# Mutating a minibinder against a Streptomyces carboxypeptidase-like regulatory domain

The target is a carboxypeptidase-like regulatory domain-containing protein from Streptomyces.

Target sequence: MSADGGGGRAYRITGTVLDAHGDPVPGVAVAIADGPGPFPDIAALTGADGRFSLSVSTEGVYTVQGTAADGRSARASVEVSAGGTPPASAELRLG

Starting binder: QRRRERYAEYFSEEDMRNFRENLDRYAKNMQTLAEAAARKAESEEKARMYREMGEYFAEAAKNPGGLSEEEIKEAARKFTYFVRNLA

Predicted starting complex, target first:
Amino acid sequence: MSADGGGGRAYRITGTVLDAHGDPVPGVAVAIADGPGPFPDIAALTGADGRFSLSVSTEGVYTVQGTAADGRSARASVEVSAGGTPPASAELRLG
Amino acid sequence: QRRRERYAEYFSEEDMRNFRENLDRYAKNMQTLAEAAARKAESEEKARMYREMGEYFAEAAKNPGGLSEEEIKEAARKFTYFVRNLA
């Protein structure tokens, strides 16, 4: 009876930005640099815990890029699939 | 219909709301990024372009609620393009 699985599909990409010592880095702009189909043209900012979240609508492999306020950047690949139990997660290391 | 759907695919309502609500944080980030980019710029014209981007966001952040939906979308595109291509 329920149509819970029939609604719009939204997937989350979450993750953390860490420095070379493994400490979280706040204020990092994280955007999707590459991936399947159209993806949102918007960036998330990491909080005090270094975490970020972005929404996408299509399964596949995305490249996320973090850019710190000093201009350093890092990239990571993350796979988004309907069968994944935890949300897709990425770790970005600024070094 | 297709044009409206393309805009919706690029910007979730939640992401747009979060961007507007945190525009002061985005503007502070842009100011720092723009100043660093301007100091490293290959020409005075590029340095000016970077500083103007910082000023754009500083002005937008003064009254985020006064910006139209189209102005918020434009700001988000500019921010994202800048950080994507800063390297």

All structures and binding outcomes here are computed predictions, not measurements.

## Round 1: R25V/R77E/F79N/R84Q

What follows from replacing three arginines and a phenylalanine in the binder's first and third helices?

Result: Predicted binding is much weaker than for the starting design, which remains the reference. Originally, R25 lies against target L45, F79 covers target A29 and A43, and R84 forms a salt bridge with target D41, which R77 only grazes. The variant cannot be placed reliably. Lost packing and charge pairing could both contribute.

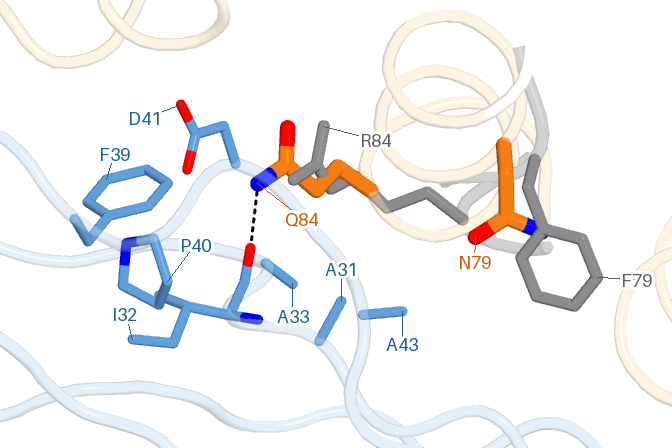
R84Q and F79N near target I32, D41 and A43, with old side chains gray, new ones orange and target residues blue. Here and below, any dashes link polar atoms that lie close in one sampled model; the description keeps to bonds found in a majority of the models.

## Round 2: F11Y/D15T/F19I/A87G

How does the binder respond to changes in its opening loop, first helix and final residue?

Result: The set is predicted to be strongly deleterious. In the reference, F11 rests on target D41, while D15 and F19 meet target I42; A87 hardly reaches the target. Disturbing the fit around I42 may matter, but no dependable pose emerges to show it.

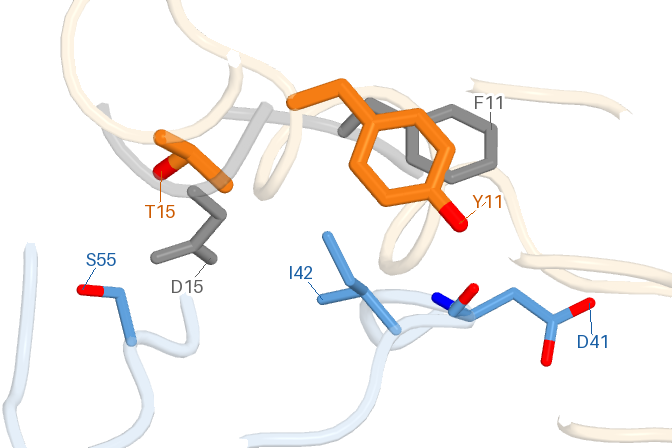
F11Y and D15T near target D41, I42 and S55, with the variant laid onto the earlier pose.

## Round 3: F79I

What happens when a ring in the third helix becomes a branched aliphatic side chain?

Result: F79I is expected to reduce affinity. Phenylalanine spans target A29 and A43, whereas isoleucine only brushes A43. These small alanines probably need a large partner to cover them, and new contacts from binder Y26 and R84 do not compensate.

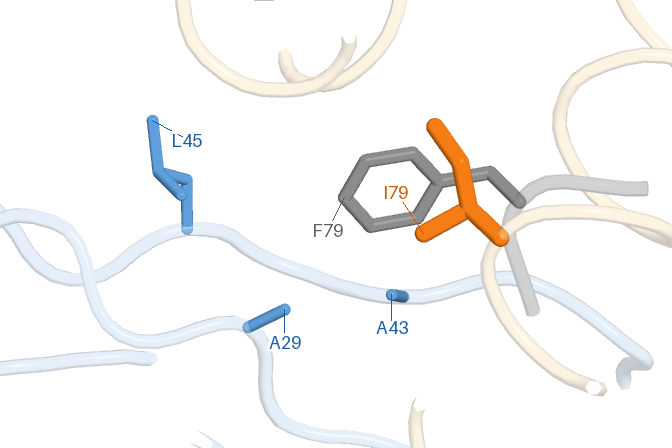
F79I beside target A29, A43 and L45.

## Round 4: N29I

What does exchanging an amide for a hydrocarbon do in the first helix?

Result: N29I is expected to enhance affinity, and this variant becomes the reference. Asparagine hydrogen-bonds to the backbone of target G27 and touches target L45. Isoleucine gives up the bond but keeps the L45 contact. A nonpolar side chain plausibly suits that leucine better, even though binder T80 and V83 lose some packing.

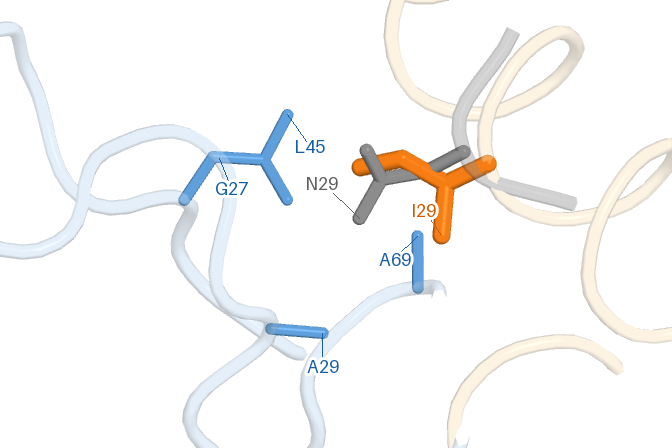
N29I among target G27, A29, L45 and A69.

## Round 5: F11I/M16L/T32S/L33F

How do four swaps that preserve polarity play out in the opening loop and first helix?

Result: Together they are predicted to be neutral, so the reference stands. I11 keeps the phenylalanine's contact with target I42 and trades target D41 for P40. Position 16 still only skims I42. Binder positions 32 and 33 stay on target A69, with F33 also reaching target T67, so much the same surface is covered.

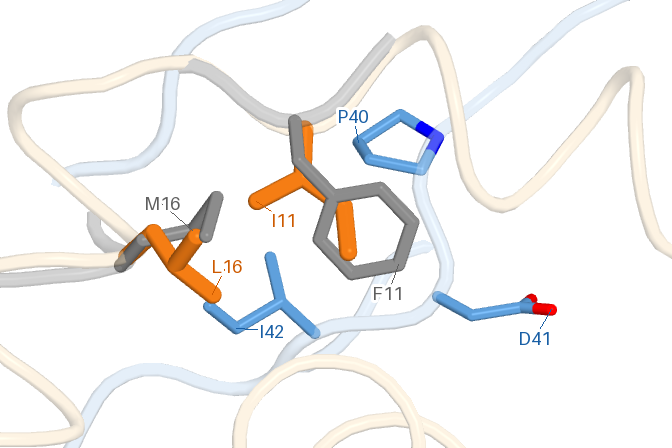
F11I and M16L near target P40, D41 and I42.

## Round 6: D15E

What difference does lengthening an acidic side chain in the first helix make?

Result: Predicted binding is weaker. In the reference, D15 touches target I42 and L54 and hydrogen-bonds to the backbone of target S55. Glutamate keeps I42 and forms a salt bridge with target R9, but the binder shifts. Binder E14 loses its salt bridge to target R12, and binder T80 its bond to the I42 backbone. In this setting, the new pairing apparently fails to repay those losses.

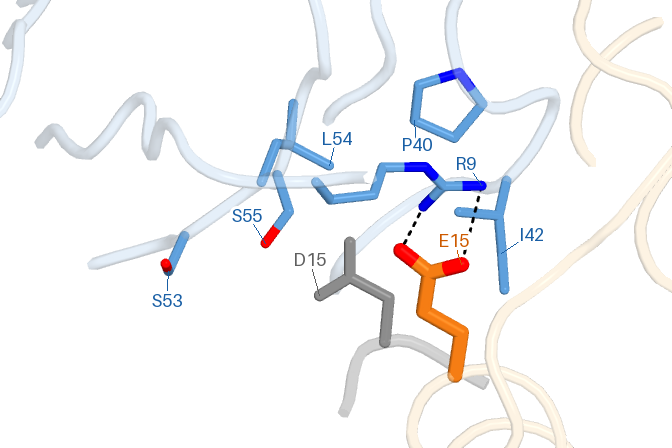
D15E near target R9, I42, L54 and S55.

## Round 7: R4Y/Y7P/E9S/M16L

What comes of remodelling the opening loop alongside one change in the first helix?

Result: Expected affinity is essentially unchanged, and the mutations are dropped. Binder E9 sits near the like charge of target D41, and serine replaces that pairing with a hydrogen bond. This looks favorable but brings no net gain. Positions 4, 7 and 16 make only glancing contact at most, before or after.

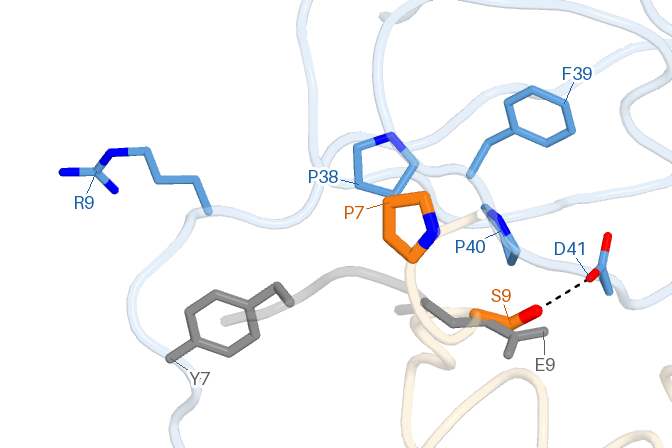
E9S and Y7P near target P38, F39, P40 and D41.

## Round 8: F11I/D15E/M16L/M30A

How do three familiar mutations behave when joined by an alanine in the first helix?

Result: The combination is predicted to be beneficial and becomes the reference, which also retains N29I. I11 keeps target I42 but leaves target D41, and E15 again pairs with target R9. Neither L16 nor A30 holds a lasting contact.

The binder shifts, and its unmutated E9 now forms a salt bridge with target R9, lies along target P38, F39 and P40, and bonds backbone to backbone with F39. This newly seated loop may outweigh losses that include binder E14's salt bridge. No single mutation can take the credit: D15E alone was predicted to be deleterious, so its surroundings seem to matter.

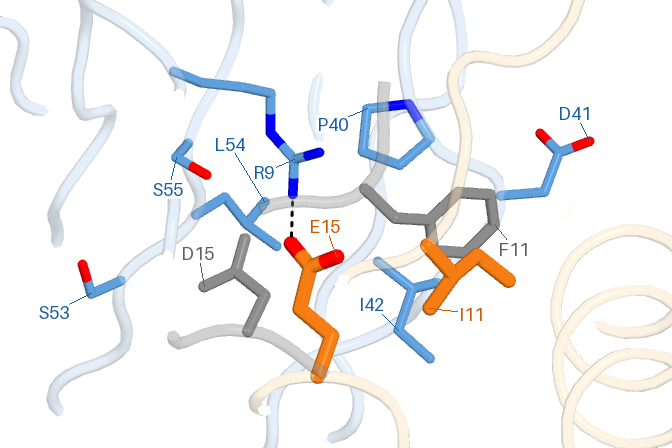
D15E and F11I near target R9, D41, I42 and S55.

## Round 9: E9M/Y26N/A76S/R84K

What is the effect of changes spread across the opening loop and the first and third helices?

Result: Predicted binding is far weaker. M9 loses the glutamate's hold on the target. N26 barely reaches target A29 and L45, which tyrosine covered, and lacks its bond to the target A43 backbone. K84 still touches target A33 but loses arginine's salt bridge to target D41 and bond to the target I32 backbone. A new bond from S76 to D41 seems small recompense.

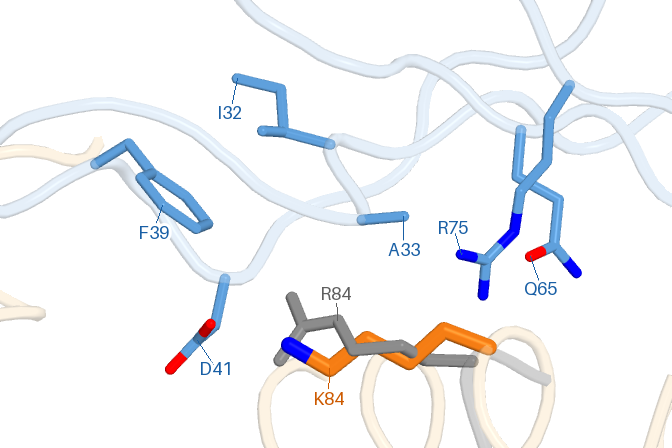
R84K near target I32, A33, D41 and R75.

## Round 10: E9S

What does serine at binder position 9 do on its own in the current reference?

Result: E9S is predicted to be deleterious. Serine makes no stable contact, whereas glutamate paired with target R9, hydrogen-bonded to target S57 and lay along target P38, F39 and P40. The same mutation belonged to a neutral set in round 7, probably because E9 had not yet taken on this role.

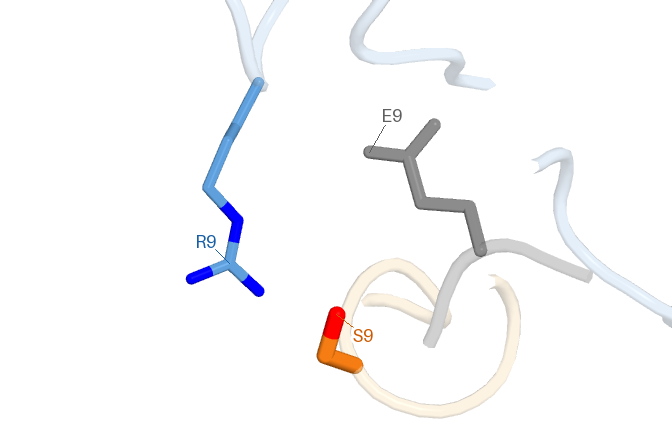
E9S near target R9, with the old binder laid onto the new pose.

## Round 11: L33F

How does an aromatic ring compare with leucine at this position in the first helix?

Result: L33F is predicted to be neutral and is not kept. Both side chains rest on target T67 and G71, while binder T32 loses contact with target D70. The extra bulk seems to fit without finding anything more to cover.

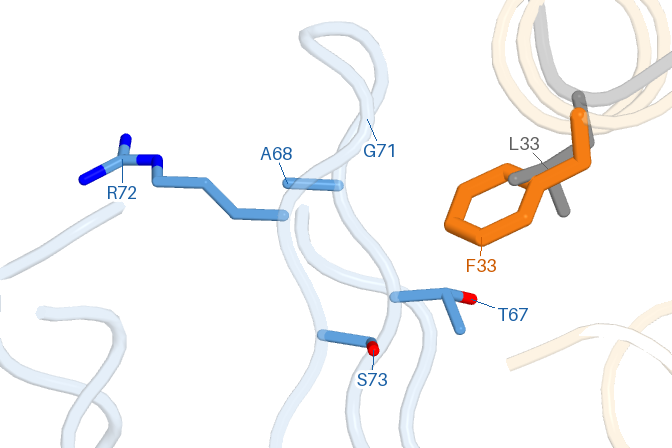
L33F beside target T67 and G71.

## Round 12: Y7Q/I11Y/E15A/R84Y

What happens when one tyrosine is removed, two are added and a glutamate becomes alanine?

Result: These mutations are expected to reduce affinity sharply. Q7 gains packing on target F39, and Y84 makes extensive contact with target A31, I32 and A33. However, the salt bridges from binder positions 15 and 84 to target R9 and D41 both disappear. Y11 also slips almost off target I42, and binder E9 loses its backbone bond to F39. The added packing apparently cannot offset all this.

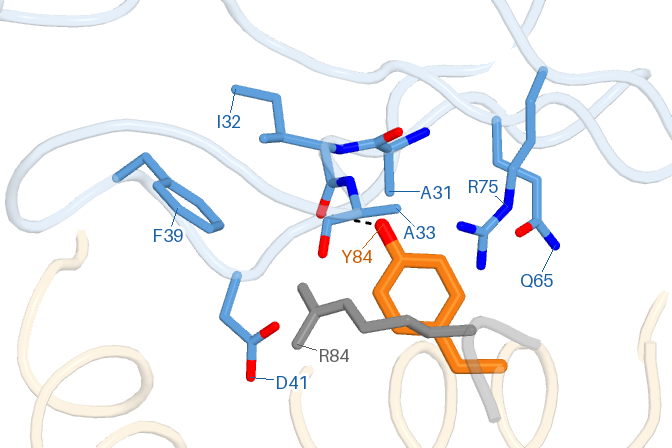
R84Y near target A31, I32, A33 and D41.

## Round 13: E9Y

How does a large aromatic residue fare at binder position 9?

Result: Predicted binding is weaker with tyrosine. Like serine in round 10, it finds no lasting contact, and binder Y26 again loses target A29. With both a small and a large neutral residue falling short, glutamate's charge pairing with target R9 is the likely difference.

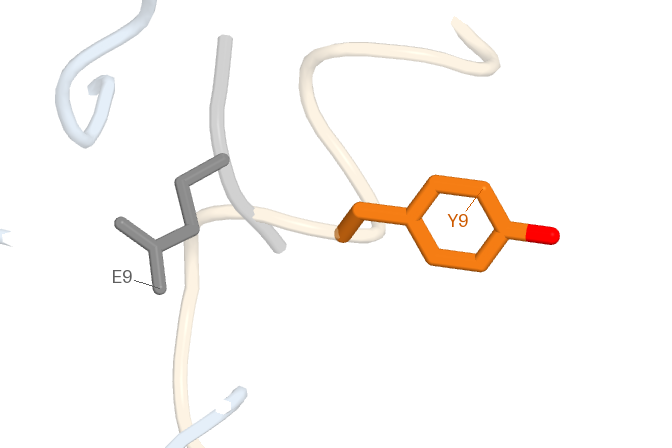
E9Y, with the old binder laid onto the new pose and no target residue close enough to draw.

## Round 14: Y7P/E9G/L33F/E45R

What do proline and glycine in the opening loop bring, combined with a ring in the first helix and a charge reversal in the second?

Result: The set is predicted to be highly deleterious. G9 bonds through its backbone to target D41, but neither it nor binder E15 now pairs with target R9. P7 and R45 have no persistent contacts. F33 reaches target A29 and A69, yet was neutral alone, so the loop changes are the likelier cause.

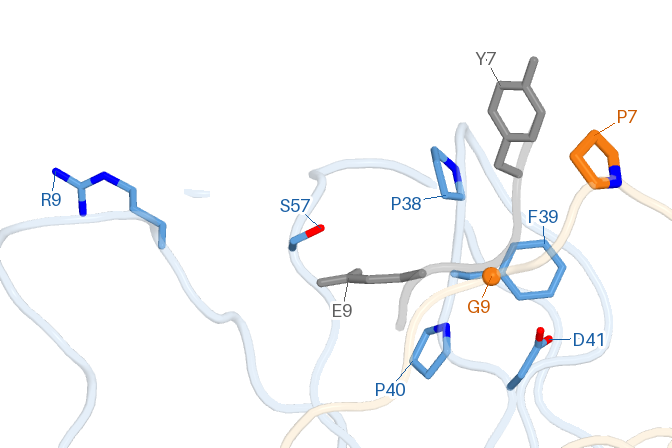
E9G and Y7P near target R9, F39, D41 and S57.

## Round 15: Q1M/A8F/R25E/Y56F

What results from three more hydrophobic residues and a charge reversal in the first helix?

Result: The variant is expected to have reduced affinity. F8 packs against target F39 and D41, which alanine only grazed, and E25 meets target L45 as arginine did. Positions 1 and 56 stay clear of the target. Binder T80 loses its bond to the target I42 backbone, but the contacts offer no clear explanation.

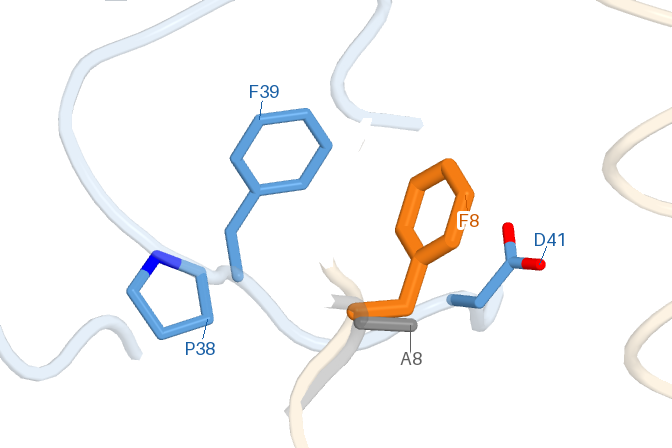
A8F near target P38, F39 and D41.

## Round 16: E9N/F19I/I29R/R84K

How does the design respond when the opening loop loses an acid, the first helix gains an isoleucine and an arginine, and the third takes a lysine?

Result: Predicted binding is far weaker, and the model gives no trustworthy placement. In the reference, E9 and R84 form salt bridges, F19 covers target I42, and I29 nestles against target A29, T67, A68 and A69. Arginine probably suits that uncharged patch poorly, though any of the four could be responsible.

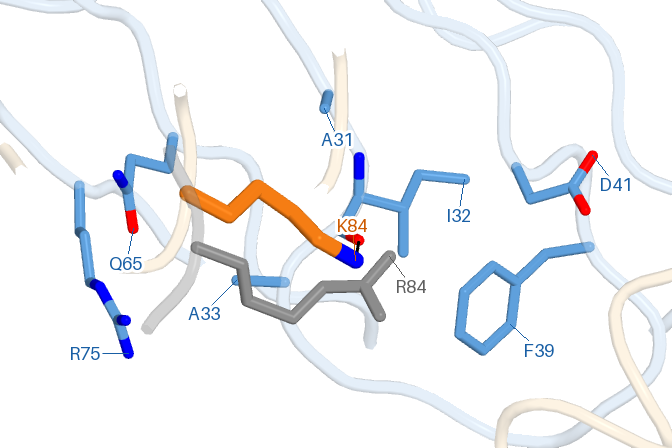
R84K near target I32, A33, D41 and R75.

## Round 17: N22T

What does swapping one small polar residue for another do in the first helix?

Result: N22T is predicted to be deleterious. Asparagine touches target L45, while the shorter, branched threonine does not. The binder shifts, and its E9 loses packing on target R9 and P38 and the backbone bond to target F39. Position 22 may therefore help set a pose on which the distant loop depends.

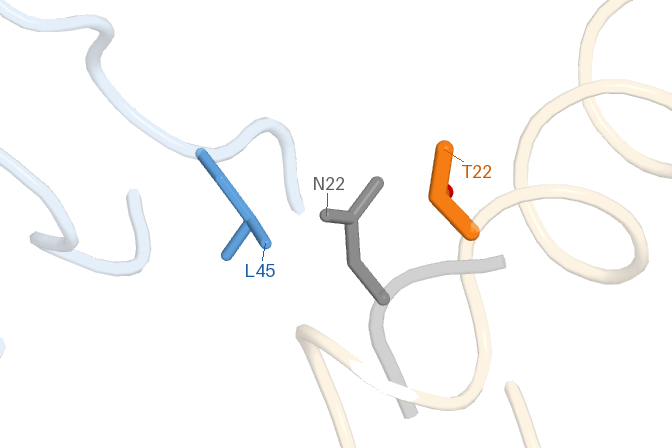
N22T beside target L45.

## Round 18: E15N

How does a shorter, neutral amide compare with glutamate at binder position 15?

Result: E15N is expected to reduce affinity. Asparagine keeps target I42 and adds hydrogen bonds to target D41 and the backbone of target S53, but loses the salt bridge to target R9. The pose moves, and binder E9 sheds the same contacts as in round 17. Keeping the loop seated appears more valuable than the new bonds.

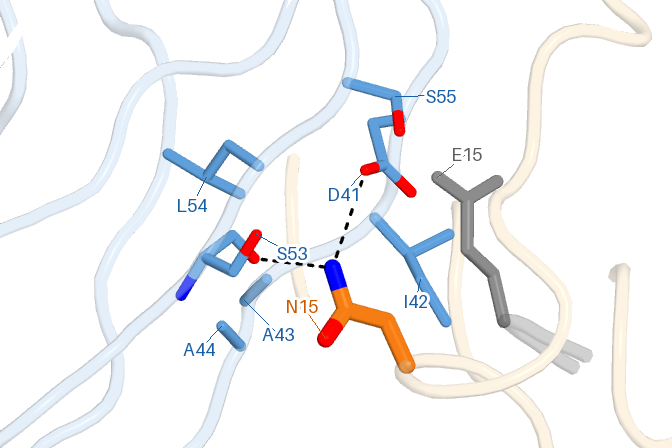
E15N near target D41, I42, A44 and S53.

## What this target wants from a binder

The best design comes from round 8 and carries F11I/D15E/M16L/N29I/M30A. Its predicted binding is much stronger than that of the starting design, and its interface is modelled with confidence.

Final binder: QRRRERYAEYISEEELRNFRENLDRYAKIAQTLAEAAARKAESEEKARMYREMGEYFAEAAKNPGGLSEEEIKEAARKFTYFVRNLA

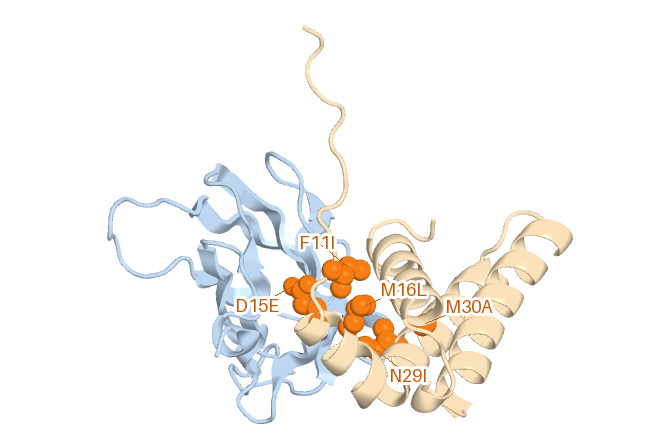
The whole final complex, with the target pale blue, the binder pale orange and side chains that differ from the start as orange spheres.

The predictions favor glutamates at binder positions 9 and 15, both paired with target R9, in a pose that lays the opening loop along target P38, F39 and P40. On the third helix, R84 pairs with target D41 and T80 bonds to the backbone of target D41 and I42. Every replacement of R84 accompanies a large predicted loss, though always alongside other mutations.

Between these polar anchors, the predictions favor nonpolar cover. Binder I11 and F19 meet target I42, the rings of binder Y26 and F79 span target A29 and A43, and binder I29 fills the patch around target T67 and A69. Asparagine at position 22 is preferred to threonine against target L45, while position 33 accepts leucine or phenylalanine.

The changes to avoid are neutralizing either glutamate in this pose, shrinking F79, and adding local contacts that unseat the opening loop.